A tryptophan sits on a loop near the start of the target, a bacterial dinitrogenase iron-molybdenum cofactor biosynthesis domain-containing protein, and one helix of an 86-residue minibinder lies across it. Every structure here is computed, and every effect rests on how well a predicted interface rates, with nothing measured.

The target sequence: MRVAIAVWNDRISPVFDTSNRLVLIDVEQGAERGRRIVEVGADSFPTQRARRLTELGVNVLICGAISRVLEELVSASGVVVIPWVSGPVEGVLRAYLAKRLSDSRWRMPGCRGRWRHRYAPAAPEGHRQT

The starting binder: NEEEEERKETNKEFKIWKKYAEKQLEKAKKEGSSKSLINSLKYLLLLIEIYEGGDFGKEFRKDLIELIKEQFKKAFKLVKEAEAAQ

Co-folded model of the target and the binder:
Amino acid sequence: MRVAIAVWNDRISPVFDTSNRLVLIDVEQGAERGRRIVEVGADSFPTQRARRLTELGVNVLICGAISRVLEELVSASGVVVIPWVSGPVEGVLRAYLAKRLSDSRWRMPGCRGRWRHRYAPAAPEGHRQT
Amino acid sequence: NEEEEERKETNKEFKIWKKYAEKQLEKAKKEGSSKSLINSLKYLLLLIEIYEGGDFGKEFRKDLIELIKEQFKKAFKLVKEAEAAQ
């Protein structure tokens, strides 16, 4: 099983939609077997981000804030999304492996969903010459 | 309270940054600037809008503020580079 954690300065990246780095952790029988850092691409769009996770073989995504559109795209591709997490990556990973990540100390209740629609701008993606 | 006053100061600063970024984004689109500059400005605006739209725990809010500051520096640098190229 492969877990992706969106990281920024050794912490969970506050916003997944604009994040650049993932830590990929291979987990077997509740134990970490290996990890590596990959880049997502700073300019990737929601569909590209979701596709990138699938290409990386990700089964679970742990992240901070995430737009509703991106969360739906990632979930539709079979990835379990654990959003609205904050704190140091190592503490979050330890809590995940111990099946304690649902504890309120790691999660930000009350922030989910209200601003997701305003969060994903509807501007047409345009590479436009003048 | 003290936290509320600090938040008001940050809100005021980010409103200034937001207006700046909105103007620069419109200019960049009109002039056909690089995708890198345009996306950097869009990300800055998105982060500030997230900050304005919610009441977060202190730890998340602190992280988001630092990320906004980093993104502003990136966007500002790219704006200045684009101005120098003209």
């Amino acid at each position: 099983m492969r877990v992706a954690i969106a990281v920024w300065n050794d912490r969970i990246s506050p916003v997944f939609d604009t994040s650049n780095r993932l830590v990929l952790i291979d987990v077997e029988q509740g134990a970490e077997r290996g990890r590596r850092i990959v880049e997502v691409g700073a300019d990737s769009f929601p569909t590209q981000r979701a596709r990138r996770l699938t290409e990386l073989g990700v089964n679970v995504l742990i992240c901070g804030a995430i737009s509703r559109v991106l969360e739906e795209l990632v979930s539709a591709s079979g990835v379990v999304v654990i959003p609205w997490v904050s704190g140091p990556v190592e503490g979050v990973l330890r809590a995940y492996l111990a099946k304690r990540l649902s504890d309120s100390r790691w999660r930000m209740p009350g922030c989910r969903g209200r601003w997701r629609h305003r969060y994903a701008p509807a501007a047409p993606e345009g590479h436009r010459q003048t | 309270n003290e936290e509320e006053e600090e938040r008001k100061e940050t809100n005021k600063e980010f409103k200034i940054w937001k207006k700046y970024a909105e103007k620069q984004l419109e200019k960049a689109k009109k002039e056909g600037s690089s995708k890198s500059l345009i996306n950097s400005l869009k990300y800055l605006l998105l982060l500030i809008e997230i900050y304005e739209g919610g009441d977060f725990g202190k730890e998340f809010r602190k992280d988001l503020i630092e990320l906004i500051k980093e993104q502003f520096k990136k966007a500002f640098k790219l704006v200045k580079e684009a101005e120098a190229a003209q």

That tryptophan is the target's W8, and the binder's helix 3 covers it along with R11 and P14. Helix 2 meets the target around V15 and T18, and the loop between these helices reaches W84. Each step makes one mutation in the running best, initially the starting binder.

It is through D63E that the binder is first modified, and its predicted affinity falls steeply. In helix 3, D63 lies against the target's W8 and forms a salt bridge with R11. Glutamate keeps the charge but adds a carbon, and the complex can no longer be modelled with confidence, which suggests that reach matters here.

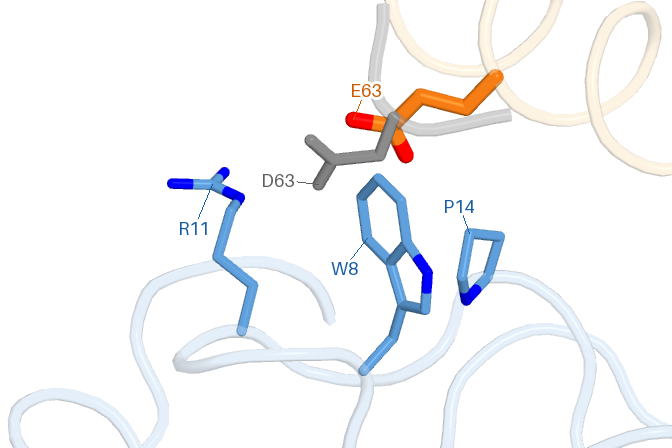
D63E near the target's W8, R11 and P14, with the old side chain gray, the new one orange and target residues blue. The close-ups each come from a single predicted structure, whose polar contacts are dashed; the text counts only contacts that most of the models share.

Under E59I, predicted binding is far worse. One turn earlier in helix 3, E59 also forms a salt bridge with the target's R11. Isoleucine puts a branched hydrocarbon beside that positive charge, a plausible mismatch, and no reliable pose emerges.

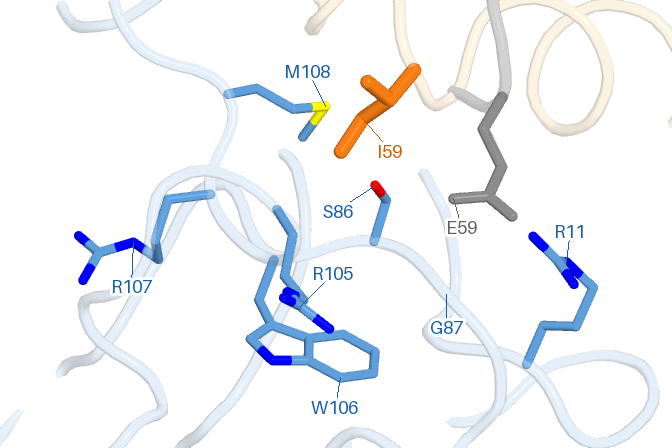
E59I, overlaid on the earlier pose, near the target's R11, S86 and M108.

Variant E70K behaves as a badly compromised binder in the model. E70, farther along helix 3, rests on the target's W8 and hydrogen bonds to W8 and N9. Lysine reverses the charge and cannot accept hydrogen bonds, which may be why the binder's placement becomes uncertain.

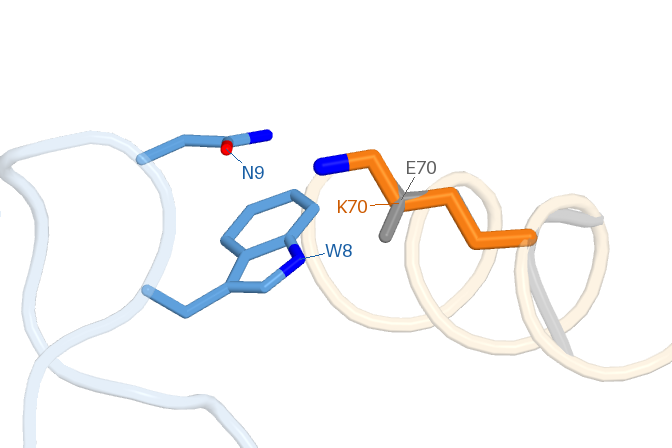
E70K, overlaid on the earlier pose, near the target's W8 and N9.

The verdict on E49D is improved predicted binding. In helix 2, E49 only grazes the target's R118. The shorter aspartate forms a salt bridge with it, hydrogen bonds to W115 and Y119, and lies against Y119, while its backbone also bonds to W115. Nearby, the binder's L46, L47 and I50 gain contacts with the target's D17, T18 and A65 respectively, though E70 loses its bond to N9. A shorter acid seems to let the helix settle closer. This becomes the running best.

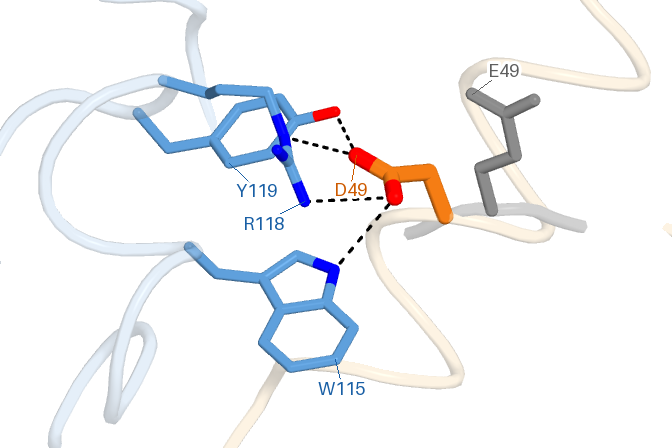
E49D near the target's W115, R118 and Y119.

The next step applies D63E to this new background, and predicted affinity again drops sharply. No trustworthy pose replaces the one with D63 against the target's W8 and R11, so the added contacts on helix 2 evidently cannot compensate.

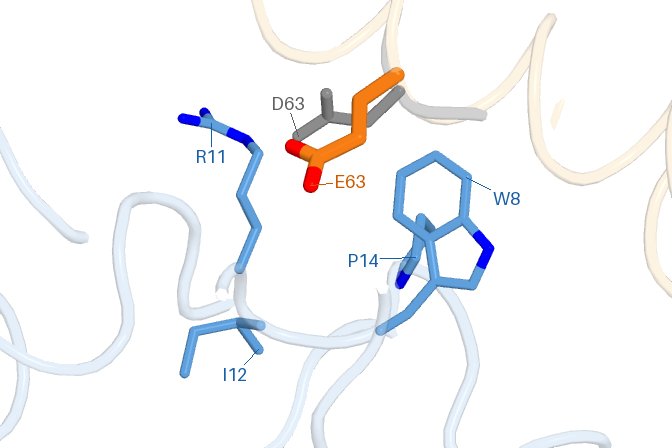
D63E, overlaid on the earlier pose, near the target's W8, R11 and P14.

Under D49W, modelled binding is worse. Tryptophan still leans on the target's Y119, but the salt bridge and hydrogen bonds of D49 disappear, as do the contacts that L46, L47 and I50 had gained. The binder's N39 picks up a contact with the target's D43. Even beside aromatic residues, a small acid appears more useful than a large ring.

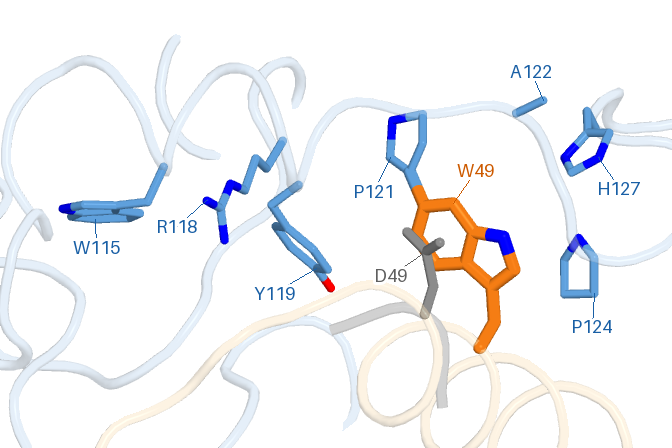
D49W near the target's W115, R118 and Y119.

Variant F60T is predicted to be a much weaker binder. From helix 3, F60 spans the target's P14, S86 and M108, whereas threonine reaches only M108. The binder's D49 also loses its hydrogen bonds, despite new contacts for N39 and F56. Leaving this largely nonpolar patch underfilled may unsettle the wider interface.

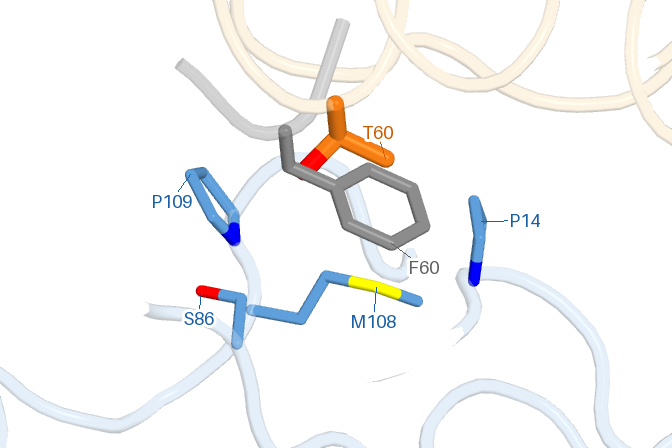
F60T near the target's P14, S86 and M108.

The verdict on G54Q is reduced binding in the model. G54, in the loop after helix 2, has no lasting contact with the target. Glutamine adds a hydrogen bond to the backbone of the target's G110, and the binder's E70 regains its bond to N9, so the contacts do not explain the decline. Perhaps the loop needs glycine's flexibility.

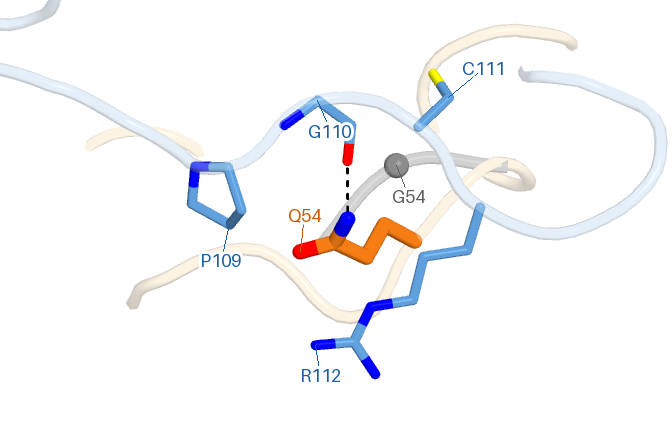
G54Q near the target's P109, G110 and R112.

With Y43E, the binder's predicted affinity falls a long way. In helix 2, Y43 rests on the target's T18 and hydrogen bonds to the backbone of A42 and S44. Glutamate keeps only the T18 contact, and the binder's D49 loses its hydrogen bonds too. The new charge may also sit poorly near the target's acidic D17 and D43.

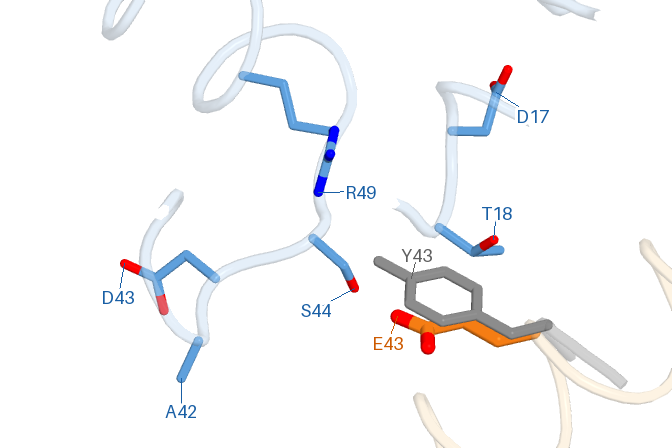
Y43E near the target's D17, T18, A42, D43 and S44.

Under L46D, computed binding is far worse, with no dependable pose. L46, in helix 2, lies against the target's D17 and Y119. Aspartate gives up that nonpolar surface and would put one negative charge beside another, a likely source of repulsion.

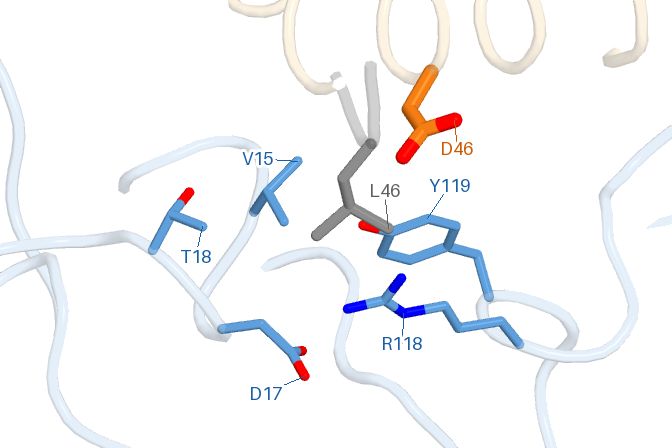
L46D near the target's D17 and Y119.

Variant L67W is modelled as a severely weakened binder. L67, in helix 3, fits against the target's W8 and P14. Tryptophan is also hydrophobic but much bulkier, and the lack of a convincing pose suggests there is too little room for it.

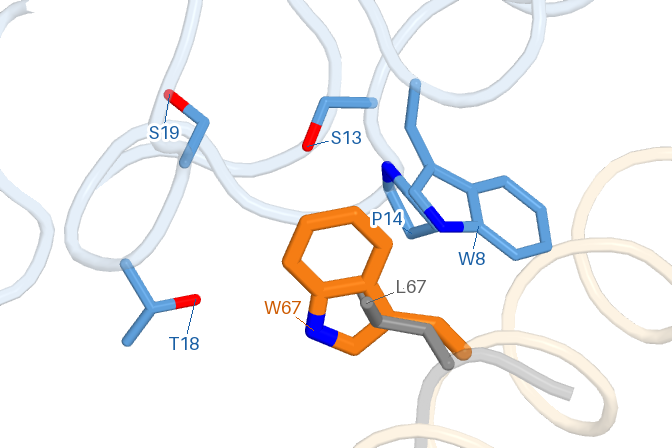
L67W near the target's W8 and P14.

The verdict on Y43I is reduced predicted binding. Isoleucine still touches the target's T18 but has no hydroxyl to reach the backbone of A42 and S44. The binder's L46, L47 and D49 each shed a contact, while N39 and E70 gain one. The setback is milder than with glutamate, so a nonpolar side chain seems to do part of tyrosine's job.

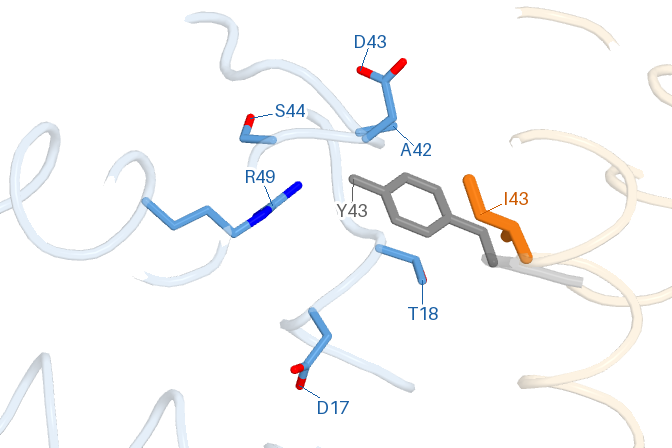
Y43I near the target's T18, A42 and S44.

It is through D63S that the binder changes next, and its expected affinity plunges. Serine is small and neutral, unable to replace the salt bridge to the target's R11, and the model finds no firm placement. Taken with D63E, this implies that both charge and length count.

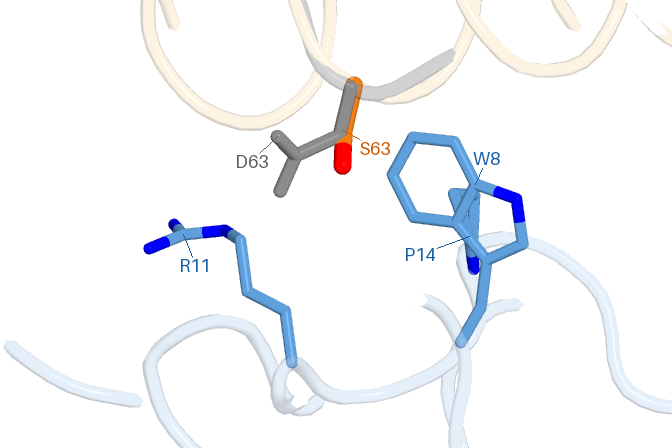
D63S, overlaid on the earlier pose, near the target's W8, R11 and P14.

Under F60E, predicted binding is much worse, and the pose is uncertain. A carboxylate replaces the ring that covered the target's P14, S86 and M108. Like the threonine result, this points to a need for a large nonpolar side chain.

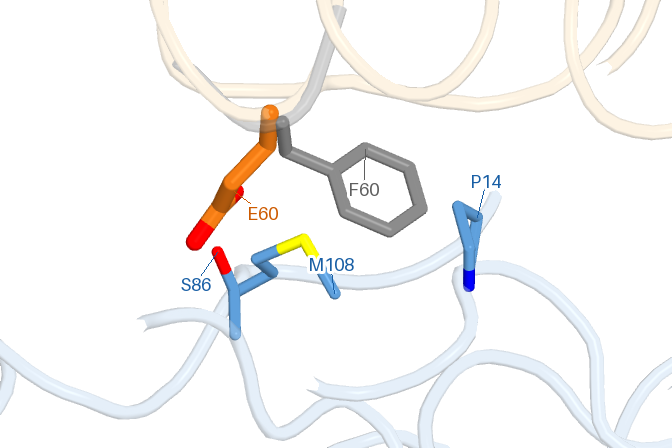
F60E, overlaid on the earlier pose, near the target's P14, S86 and M108.

Variant F56Q comes out as a far poorer binder in the prediction. F56 extends from the binder's loop to lie against the target's W84. Polar glutamine gives no reliable complex, possibly because it cannot reproduce that contact between rings.

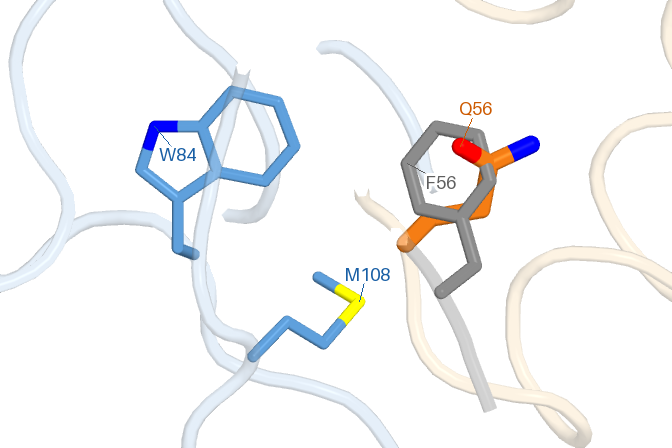
F56Q, overlaid on the earlier pose, near the target's W84 and M108.

The verdict on F56M is greatly reduced predicted binding, again without a settled pose. Methionine is hydrophobic but flexible and has no ring. With glutamine faring similarly, the target's W84 appears to favor a flat aromatic partner.

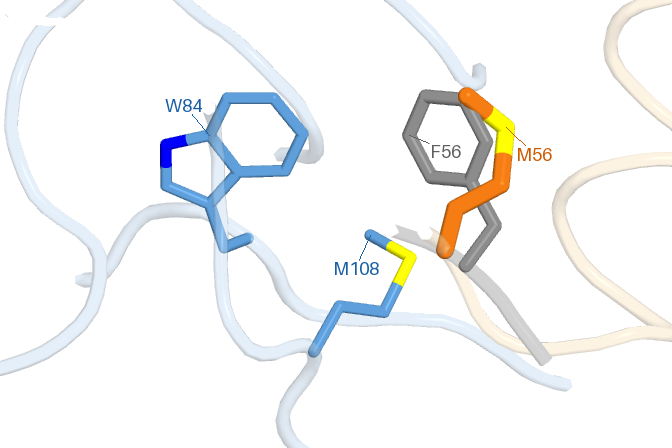
F56M, overlaid on the earlier pose, near the target's W84 and M108.

With L47E, the binder's predicted affinity rises. L47, in helix 2, touches the target's V15 and T18. Glutamate keeps both contacts and adds a hydrogen bond to T18, its carbon chain apparently standing in for leucine while its tip finds a polar partner. The binder's L67 also reaches V15, and E70 recovers its bond to N9. The running best now carries E49D and L47E.

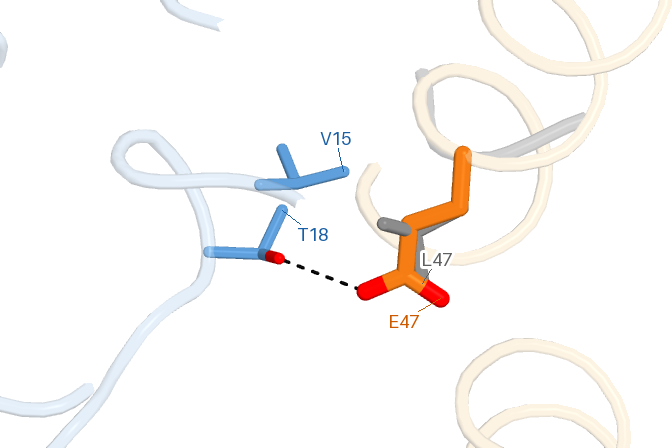
L47E near the target's V15 and T18.

Under S36T, modelled binding is essentially unaffected. S36, in helix 2, makes no consistent contact, and threonine merely brushes the target's D43. An extra methyl group at the rim seems to matter little, and the mutation is not kept.

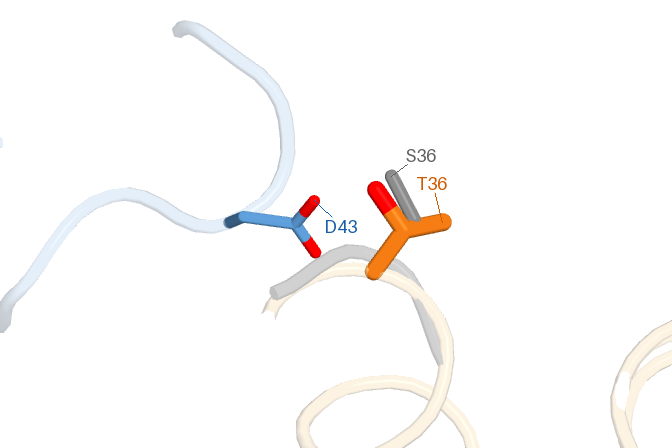
S36T near the target's D43.

Variant E59D behaves in the model as roughly equivalent to the running best, which stays in place. Aspartate loses the salt bridge and scarcely reaches the target's R11, while the backbone of the binder's G54 gains a hydrogen bond to R112. Given the isoleucine result, a nearby negative charge may matter more than the bridge itself, though the new bond could also be compensating.

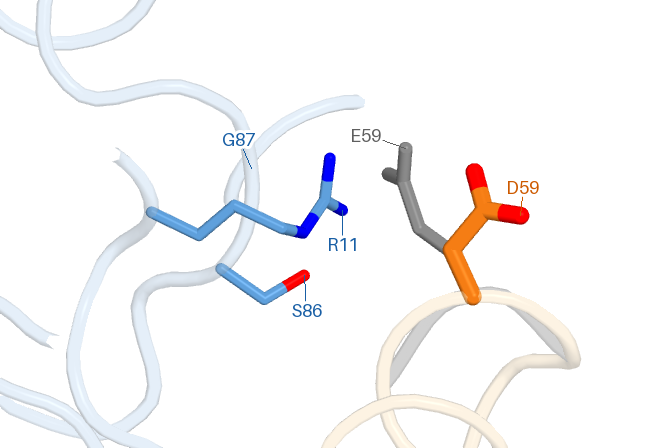
E59D near the target's R11, S86 and G87.

The best design overall combines E49D and L47E, and it has a confidently modelled interface and far better predicted binding than the start.

Its sequence: NEEEEERKETNKEFKIWKKYAEKQLEKAKKEGSSKSLINSLKYLLLEIDIYEGGDFGKEFRKDLIELIKEQFKKAFKLVKEAEAAQ

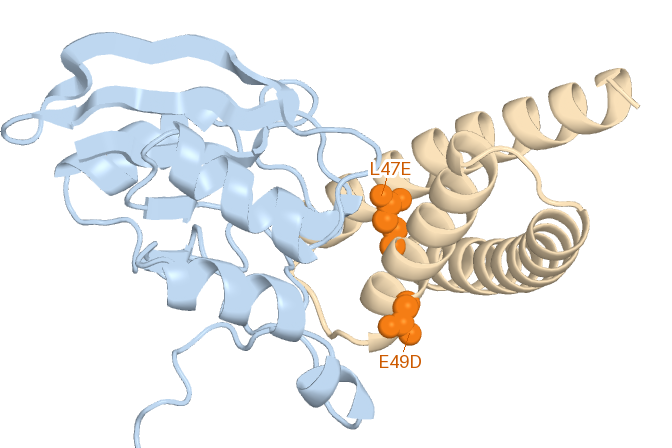
The final complex, with the target pale blue, the binder pale orange and side chains that differ from the start as orange spheres.

So what does this target want? On helix 3, the predictions favor acids facing the target's W8, N9 and R11: aspartate at binder position 63, glutamate at 70, and either at 59. Beside them they favor closely fitted nonpolar side chains, with F60 over the target's P14 and M108, L67 between W8 and P14, and F56 against W84, in a loop that keeps G54.

On helix 2, they favor tyrosine at binder position 43 to reach the target's backbone, leucine at 46, glutamate at 47 to hydrogen bond with T18, and aspartate at 49 to engage W115, R118 and Y119. They argue against acids at 43, 46 and 60, tryptophan at 49 or 67, removing the rings at 43, 56 and 60, and losing the negative charge at 59, 63 or 70. Side-chain length deserves as much attention as charge, since a single carbon changes the predicted outcome at both 49 and 63.